# A nanobody on the helical face of an ATP-cone domain

The surface this nanobody covers is mostly helical, with a greasy strip flanked by polar and charged side chains, and a short loop at one edge. It belongs to an ATP-cone domain-containing protein from *Culicoidibacter larvae*, and the sequence used may be only one domain of that protein. ATP-cones are best known as nucleotide-binding regulatory modules in ribonucleotide reductases.

Target: MSLTVYYHEVIKRDGLRERFDVIKIVNAIQKAAWATGTELDYEVVQQKITAPIERAVTERAMQVEEIQDMVEVALMQEYPKVAKAYILYRDTRNRERAKREAAREQNR

Starting nanobody: QVQLQESGGGLVQAGGSLRLSCAASGSNIRYSIMTWYRQAPGKQREWVATMIGPGYTSYASSVEGRFTLSRDNAKNTVYLQMNSLKPEDTAVYYCNLEKFGTEYWGQGTQVTVSS

Predicted starting complex, target first:
């Protein structure tokens, strides 16, 4: 293993690595908040949700699903209605991804 | 009705700087997702930078380290500070505001970087 100073990586569902970018998480949280009519306190979001995840990714590369699970747990504690919307959005996105992958295999 | 007005474009020499502004009316930028895109002639529109809330920003790799987002909540305006400009940065720059799942676009401002 090369000793990299950058443990800010996410392992995607296809096994590829990419740089962790916390704004993707915040974007998803914001959309879920809009769906529930919730106004976010960004200090709470930073302190209770994104900062713990940012610390975890400095320690090791993490799978996308691990990061998503951490987001859901933290959201349930701070914004339960937003957490529900976030989980439903994640489930919808996973179903749509599976449909696209099946369509590509059929069209080979 | 949400309206966006970009300004600050112009002609500049390579290595120079410009600051773009996106003034919004009809929606508070504090609670919106603000994004800059650009489109060069004959090319697809590409993402440049996004700002969410007071401190979450992300930049395309081609501009990271050279471009900086900021905002002035009192003026309801987002800024894109563009330093160390290159001819490849020549494009029409568009501001985008997203709120409640709806996107709003400005008309764009031309940036031309001469070599």
């Amino acid at each position: 293993m090369s000793l990299t100073v950058y443990y800010h990586e996410v392992i995607k569902r296809d096994g590829l690595r990419e740089r962790f970018d916390v704004i993707k998480i915040v974007n998803a949280i914001q959309k879920a908040a809009w769906a529930t009519g919730t106004e976010l306190d960004y200090e709470v979001v930073q302190q209770k949700i994104t900062a713990p995840i940012e610390r975890a990714v400095t320690e090791r590369a993490m799978q996308v699903e691990e990061i998503q699970d951490m987001v859901e747990v933290a959201l349930m504690q701070e914004y339960p209605k937003v957490a529900k919307a976030y989980i439903l959005y994640r489930d919808t996105r996973n179903r749509e991804r599976a449909k696209r992958e099946a369509a590509r295999e059929q069209n080979r | 009705q949400v309206q966006l007005q970009e300004s600050g474009g112009g002609l500049v020499q390579a290595g120079g700087s410009l600051r773009l502004s996106c003034a919004a009316s009809g929606s508070n930028i504090r609670y919106s997702i603000m994004t800059w895109y650009r489109q060069a002639p004959g090319k697809q529109r590409e993402w440049v930078a996004t700002m969410i809330g007071p401190g979450y920003t992300s930049y395309a790799s081609s501009v990271e380290g050279r471009f900086t987002l900021s905002r002035d909540n009192a003026k309801n305006t987002v800024y894109l500070q563009m330093n160390s400009l290159k001819p490849e940065d020549t494009a029409v720059y568009y501001c985008n505001l997203e709120k409640f799942g709806t996107e709003y676009w400005g008309q764009g401002t031309q940036v031309t970087v001469s070599s």

Residues are numbered sequentially along each chain, not by an antibody scheme. Everything below is computed: the structures are models, and each verdict comes from a model's view of the interface, not from an assay.

On the target, Val22, Ile23 and Val26 form the greasy strip, with Asn27, Gln30, Lys31 and Trp34 further along the helical surface. Glu39 and Leu40 lie in a loop, and Tyr42, Val45, Gln46 and Thr50 on helix beyond it.

In the starting model, the binder's CDR2 covered the greasy strip. Tyr56 lay against target Val22, Ile23, Val26 and Thr50, and hydrogen-bonded to that threonine. Ile52 sat on Ile23, Val26 and Asn27, binder Thr50 on Ile23, and Pro54 on Tyr42, while Ser58 hydrogen-bonded to Asp21. CDR3 gathered around target Trp34 through Glu98, Lys99 and Phe100, and Glu98 also formed a salt bridge with Lys31. From CDR1, Ile33 touched Gln30 and Trp34, and Tyr31 hydrogen-bonded to Glu39.

## Round 1: R30I, Y31N, I52V and Y56R

The first round changed two CDR1 residues and two in CDR2. Arg30 had only grazed target Tyr42, whereas Tyr31 held its hydrogen bond to Glu39. Ile52 and Tyr56 both lay on the greasy strip, with Tyr56 also bonded to target Thr50.

The variant scored far below the starting design, which remained the incumbent. The model could not place it reliably, so no new contacts can be read. Putting a charged arginine where an aromatic ring had met Val22, Ile23 and Val26 probably hurt, but the four substitutions were not separated.

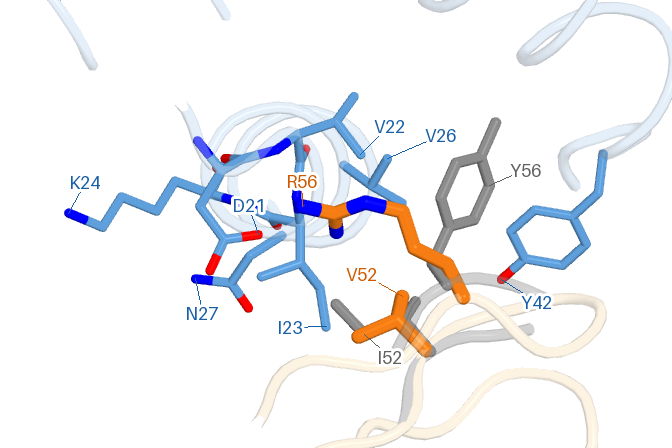
Close-up of Y56R and I52V, with the variant laid onto the earlier design's pose: old side chains gray, new ones orange, and target residues including Val22, Ile23, Val26 and Asn27 blue. These views use one predicted model apiece and draw its polar contacts as dashes; a bond that most other predictions lack is treated as absent in the text.

## Round 2: Y56S, S58V, E98S and K99M

Here the substitutions fell in CDR2 and CDR3. Tyr56 covered the greasy strip, and Ser58 hydrogen-bonded to target Asp21 while resting on Ile23. In CDR3, Glu98 paired with Lys31 and touched Trp34, which Lys99 also contacted.

A large predicted loss followed, and the incumbent stood. Again the model offered no dependable arrangement of the two proteins. Serine is too small to replace tyrosine's contact area and, at position 98, has no charge to offer Lys31. Either change could have contributed, though the round cannot apportion the loss.

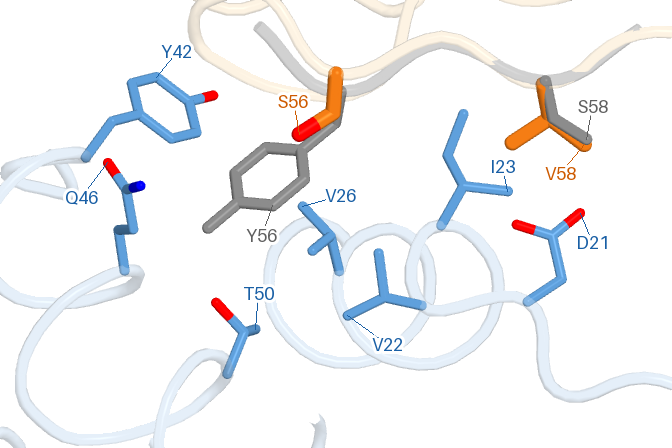
Close-up of Y56S and S58V, with the variant laid onto the earlier design's pose and target residues including Asp21, Val22, Ile23 and Thr50 drawn.

## Round 3: I33V and E98M

This pair joined CDR1 to CDR3. Ile33 sat against target Gln30 and Trp34, and Glu98 combined its salt bridge to Lys31 with contact on the same tryptophan.

Computed binding went down sharply, leaving the incumbent in place. The predicted complex was too uncertain to interpret residue by residue. Methionine can still offer greasy surface to Trp34, but it cannot form a salt bridge with Lys31, which is a likely part of the problem. The share owed to I33V remained open.

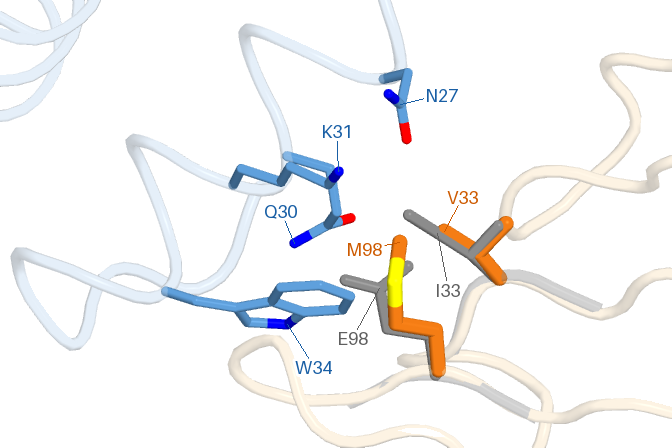
Close-up of I33V and E98M, with the variant laid onto the earlier design's pose and target residues Asn27, Gln30, Lys31 and Trp34 drawn.

## Round 4: I33V and F100Y

I33V returned, this time beside a CDR3 substitution. Both original residues touched target Trp34, with Ile33 reaching Gln30 as well.

The double variant scored far below the incumbent, which was kept. No trustworthy interface emerged from the model. On paper both changes are mild: valine is slightly smaller than isoleucine, and tyrosine keeps phenylalanine's ring while adding a hydroxyl. The contacts do not explain so large a fall.

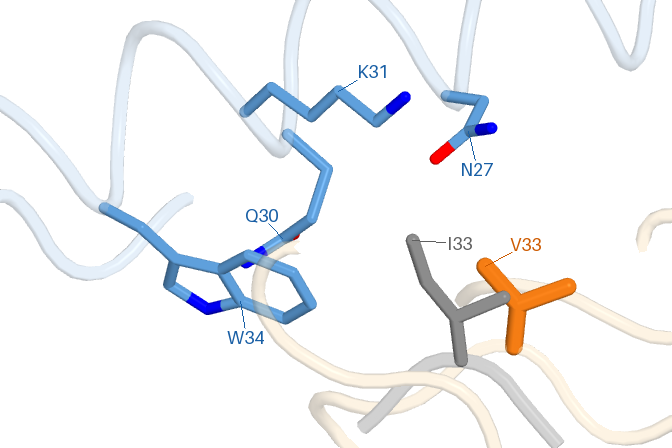
Close-up of I33V, with target residues Asn27, Gln30, Lys31 and Trp34 drawn.

## Round 5: F100Y and G101D

F100Y was tried again, now with its CDR3 neighbor changed too. Phe100 lay on target Trp34, and Gly101 made only slight contact with that residue.

Predicted affinity rose, and the variant became the incumbent, carrying Tyr100 and Asp101 forward. Tyr100 kept the contact with Trp34, while Asp101 had no lasting contact with the target. The interface therefore does not show where the gain came from. It does show that tyrosine at position 100 can be accommodated, so F100Y alone is a poor explanation for the previous round.

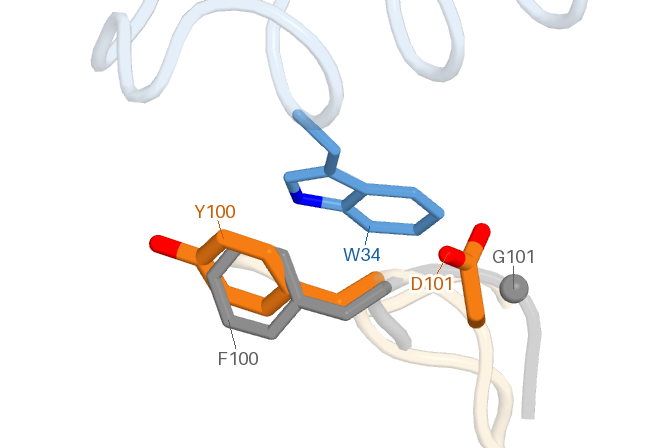
Close-up of F100Y and G101D, with target residue Trp34 drawn.

## Round 6: S32G and Y100D

These substitutions both faced target Trp34. Ser32 in CDR1 touched it lightly, and Tyr100 in CDR3 rested on it more fully.

The result was a steep predicted loss, so the incumbent did not change. The model gave no reliable placement for this variant. Aspartate is small and charged, a poor substitute for an aromatic ring against tryptophan, and that is the likelier source of trouble. S32G was not tested separately.

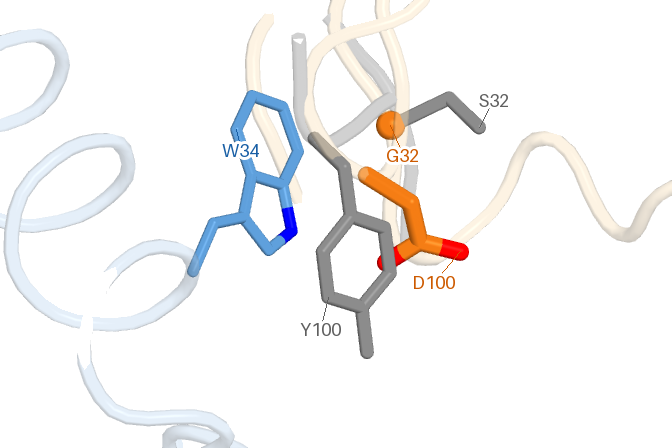
Close-up of Y100D and S32G, with the variant laid onto the earlier design's pose and target residue Trp34 drawn.

## Round 7: I52V and Y56H

Both substitutions lay in CDR2, over the greasy strip. In the incumbent, Ile52 touched target Ile23, Val26, Asn27 and Tyr42. Tyr56 covered Val22, Ile23, Val26 and Thr50, with a hydrogen bond to the last.

This variant scored far below the incumbent, which was retained. Its contacts were readable. Val52 lost Asn27 but kept the others, while His56 kept the hydrogen bond to Thr50 and otherwise touched only Val26. Binder Ile33 also exchanged Gln30 for Asn27. Histidine is smaller and more polar than tyrosine, which probably explains the thinner cover at position 56; the hydrogen bond alone evidently did not compensate.

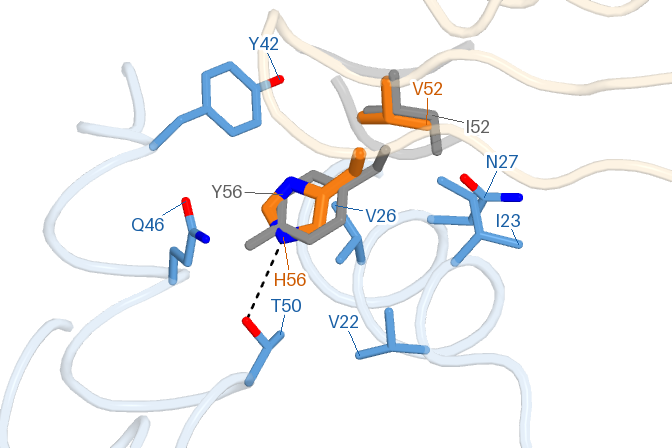
Close-up of Y56H and I52V, with target residues including Val22, Ile23, Val26, Asn27 and Thr50 drawn.

## Round 8: Y31M, I33Q, I52K and P54L

Four substitutions spanned CDR1 and CDR2. Tyr31 now had only light contact with target Trp34 and Glu39. Ile33 sat on Gln30 and Trp34, Ile52 on the greasy strip and Tyr42, and Pro54 on Tyr42.

Computed binding dropped heavily, and the incumbent survived. There was no dependable pose from which to read replacement contacts. Lysine at position 52 would bring a positive charge to a site lined by Ile23 and Val26, a plausible penalty, but one of four simultaneous changes.

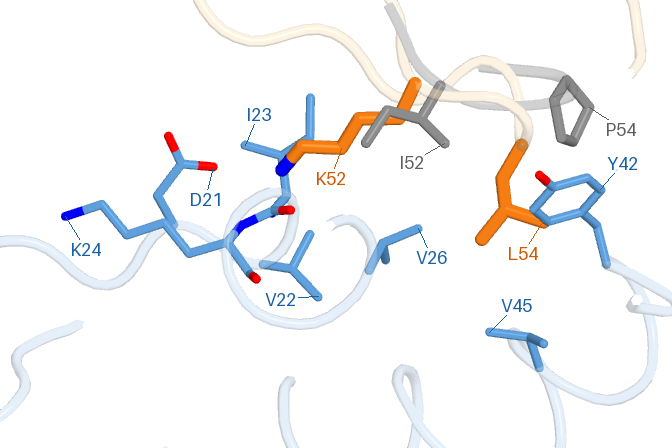
Close-up of I52K and P54L, with the variant laid onto the earlier design's pose and target residues including Ile23, Val26, Tyr42 and Val45 drawn.

## Round 9: Y31H, S32E, I52T and Y100F

Three of these positions bordered target Trp34: Tyr31 and Ser32 lightly, Tyr100 more firmly. Tyr31 also brushed Glu39, and Ile52 occupied its usual place on Ile23, Val26, Asn27 and Tyr42.

The predicted loss was large, and the incumbent was unchanged. The modelled complex was again too uncertain for a contact-level reading. Threonine is smaller and more polar than isoleucine, so I52T probably weakened the greasy contact. Y100F restored the starting residue and is a less obvious suspect.

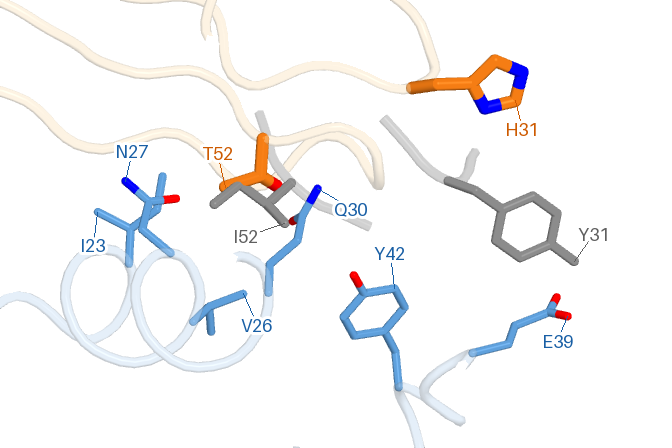
Close-up of I52T and Y31H, with target residues including Ile23, Val26, Gln30, Glu39 and Tyr42 drawn.

## Round 10: Y31D and G55I

One substitution came from each of CDR1 and CDR2. Tyr31 made light contact with target Trp34 and Glu39, whereas Gly55 had no stable partner on the target.

The variant scored above the incumbent and replaced it, so Asp31 and Ile55 were carried forward. Ile55 now reached Tyr42 and Gln46. Asp31, however, sat close to Glu39, a pairing of like charges that should be unfavorable. The added greasy contact from Ile55 is the more natural explanation for the gain, although the two changes arrived together.

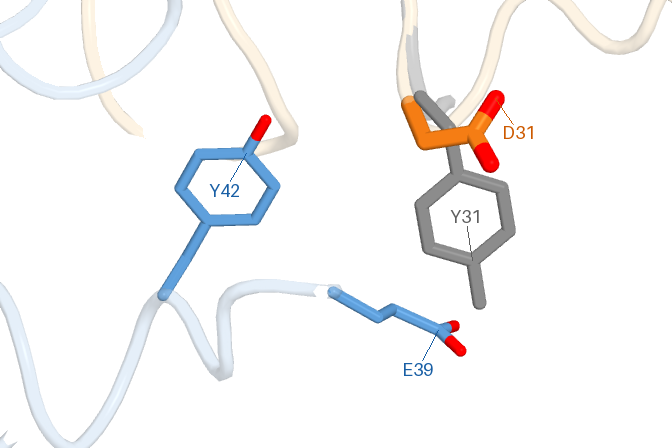
Close-up of Y31D, with target residues Glu39 and Tyr42 drawn.

## Round 11: N28S and D31Y

Both substitutions were in CDR1. Asn28 had no settled contact with the target, and Asp31 faced the like charge of Glu39. D31Y restored the tyrosine of the starting design.

Predicted affinity was essentially level with the incumbent's, so neither substitution was adopted. Ser28 remained without a clear target contact. Tyr31 gained a hydrogen bond from its backbone to Trp34 and lay against Glu39 and Tyr42. Removing the charge clash looked favorable, yet the richer contacts brought no discernible predicted gain.

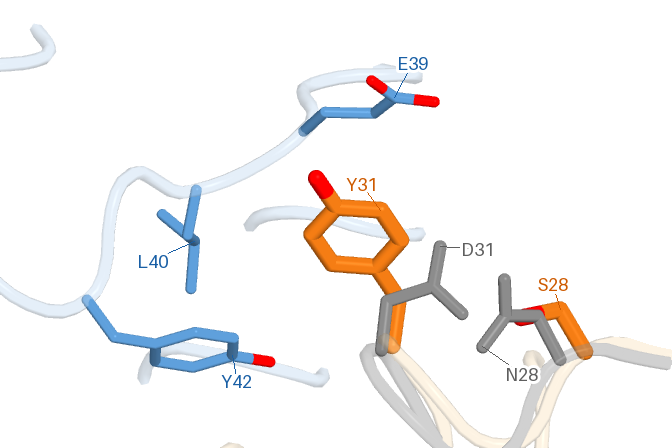
Close-up of D31Y and N28S, with target residues Glu39, Leu40 and Tyr42 drawn.

## Round 12: N28S, D31Y, S32A and Y100L

The previous pair returned with two additions. Asn28 and Asp31 were as before, Ser32 lightly touched target Trp34, and Tyr100 sat on that tryptophan.

This combination brought a predicted gain and became the incumbent, with all four substitutions retained. Tyr31 recovered the contacts seen in round 11, Ala32 still touched Trp34 lightly, and Leu100 still covered it. Ile52 added Gln30, while binder Glu64 lost a salt bridge to target Arg19. Since N28S and D31Y had made no difference as a pair, the improvement probably depended on S32A, Y100L or both. Leucine keeps a greasy surface against Trp34, but the contacts do not show why it should surpass tyrosine.

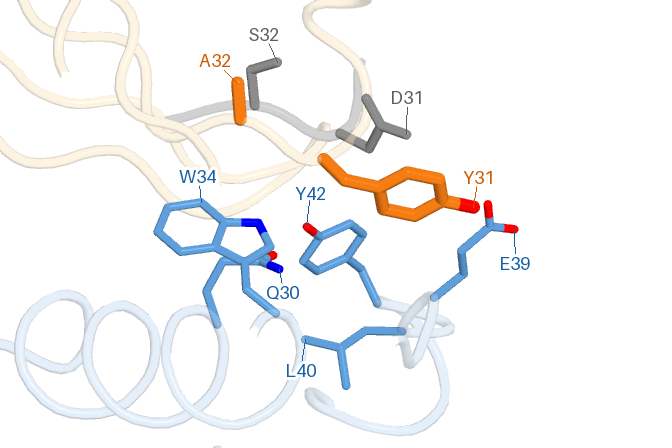
Close-up of D31Y and S32A, with target residues Gln30, Trp34, Glu39, Leu40 and Tyr42 drawn.

## Round 13: Y31F, I33Y, S58Q and E98F

This round touched all three CDRs. Tyr31 contacted target Trp34, Glu39 and Tyr42, and Ile33 sat on Gln30 and Trp34. Ser58 hydrogen-bonded to Asp21, and Glu98 paired with Lys31.

The variant fell far below the incumbent, which was kept. The whole binder shifted. Phe31 moved to Glu39, Leu40 and Asp41, while Tyr33 bonded to Asn27 and touched Gln30 and Tyr42. Gln58 lost Asp21, and Phe98 only brushed Gln30. Arg30 gained a salt bridge to Asp41 and other nearby contacts, but binder Thr50 and Ile52 lost Ile23. Phenylalanine cannot replace glutamate's charge opposite Lys31, a probable contributor to the loss.

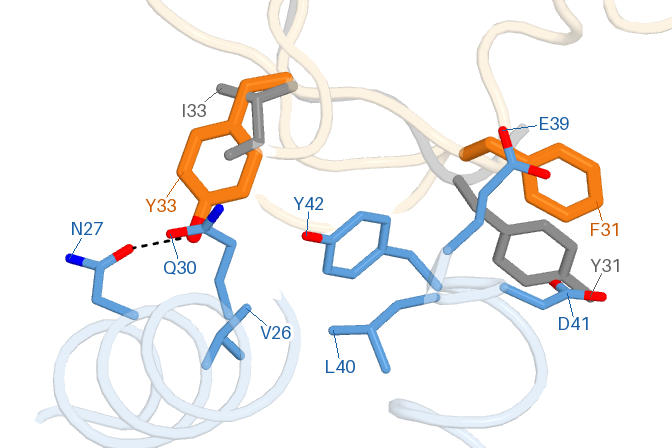
Close-up of Y31F and I33Y, with the old binder laid onto the new pose and target residues including Asn27, Gln30, Glu39 and Asp41 drawn.

## Round 14: G53V and E98Q

Gly53 in CDR2 made slight contact with target Tyr42. Glu98 in CDR3 held Lys31 by a salt bridge and touched Trp34.

Computed binding went far down, and the incumbent remained. The model did not settle on a credible pose. Glutamine is close to glutamate in size but carries no charge, so loss of the salt bridge is a reasonable inference. The extra bulk of Val53 may also have mattered.

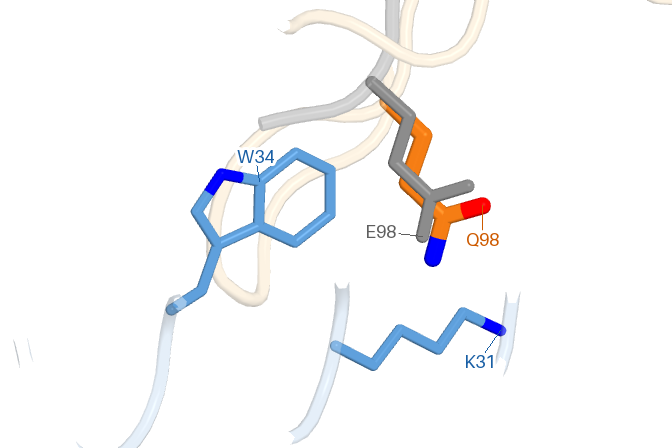
Close-up of E98Q, with target residues Lys31 and Trp34 drawn.

## Round 15: I33H, G53L, K99S and L100Y

Ile33, Lys99 and Leu100 all contacted target Trp34, with Ile33 also on Gln30. Gly53 grazed Tyr42.

The substitutions together produced a large predicted loss and were not carried forward. His33 kept Gln30 and Trp34 and added a hydrogen bond to Asn27. Leu53 reached Val26, and Tyr100 touched Trp34 and Ala35. Ser99, being much shorter than lysine, made only slight contact with Trp34. Elsewhere, Tyr31 lost Tyr42, binder Thr50 lost Ile23, and Ile52 lost Gln30. Those losses may outweigh the new contacts, but no single substitution can be blamed.

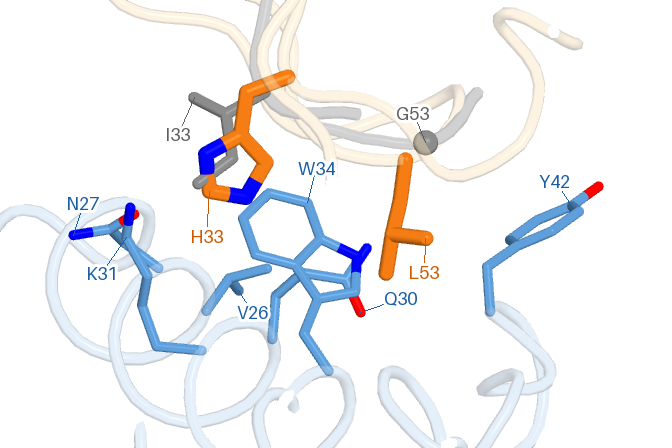
Close-up of I33H and G53L, with target residues including Val26, Asn27, Gln30, Trp34 and Tyr42 drawn.

## Round 16: M34V and L100F

Met34, in CDR1, had no stable target contact. Leu100 lay on target Trp34, and L100F restored the starting residue there.

The variant scored below the incumbent, a plain loss but not a drastic one, and the incumbent held. Val34 still lacked a clear contact, and Phe100 stayed on Trp34. Tyr31 exchanged its backbone hydrogen bond to Trp34 for a hydrogen bond to Glu39, while Ile55 lost Tyr42 and Tyr56 lost Gln46. Those CDR2 losses fit the lower score, but do not reveal which substitution caused them.

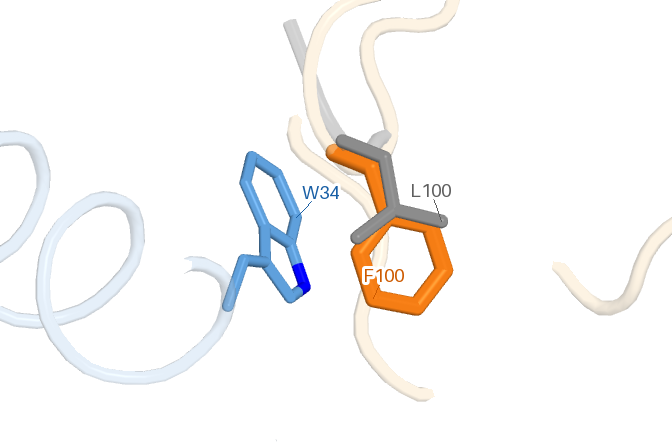
Close-up of L100F, with target residue Trp34 drawn.

## The final design

The best design overall was the variant from round 12, predicted to be far better than the start. It differs by N28S, S32A, G55I, F100L and G101D; position 31 ended as the original tyrosine.

Final design: QVQLQESGGGLVQAGGSLRLSCAASGSSIRYAIMTWYRQAPGKQREWVATMIGPIYTSYASSVEGRFTLSRDNAKNTVYLQMNSLKPEDTAVYYCNLEKLDTEYWGQGTQVTVSS

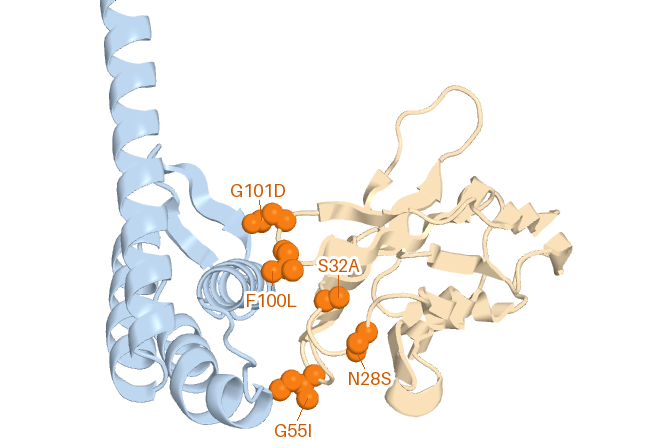
The whole final complex, with the target pale blue, the binder pale orange, and side chains that differ from the start shown as orange spheres.

## What this target wants from a binder

The predictions favor a greasy CDR2 over target Val22, Ile23 and Val26. Position 56 suits a large aromatic side chain that can also hydrogen-bond: tyrosine stayed, while variants with arginine, serine or histidine fell far behind. Position 52 favors isoleucine; valine, lysine and threonine all appeared in losing combinations. Isoleucine at 55 is a promising way to reach Tyr42 and Gln46. Ser58, with its bond to Asp21, is also worth keeping.

Around Trp34, position 100 wants a sizeable greasy or aromatic side chain. Leucine is in the best design, phenylalanine and tyrosine also made the contact, and aspartate appeared only in a steep loss. Position 98 favors glutamate opposite Lys31: every variant without that negative charge scored far lower. Ile33 is best left alone, since even variants with valine there failed.

At position 31, tyrosine avoids placing a negative charge beside Glu39, though aspartate scored about as well when N28S accompanied the change. The main things to avoid are charge or lost bulk over the greasy strip, and loss of the acid facing Lys31. Most substitutions were tested in company, so these are preferences inferred from predictions, not isolated effects.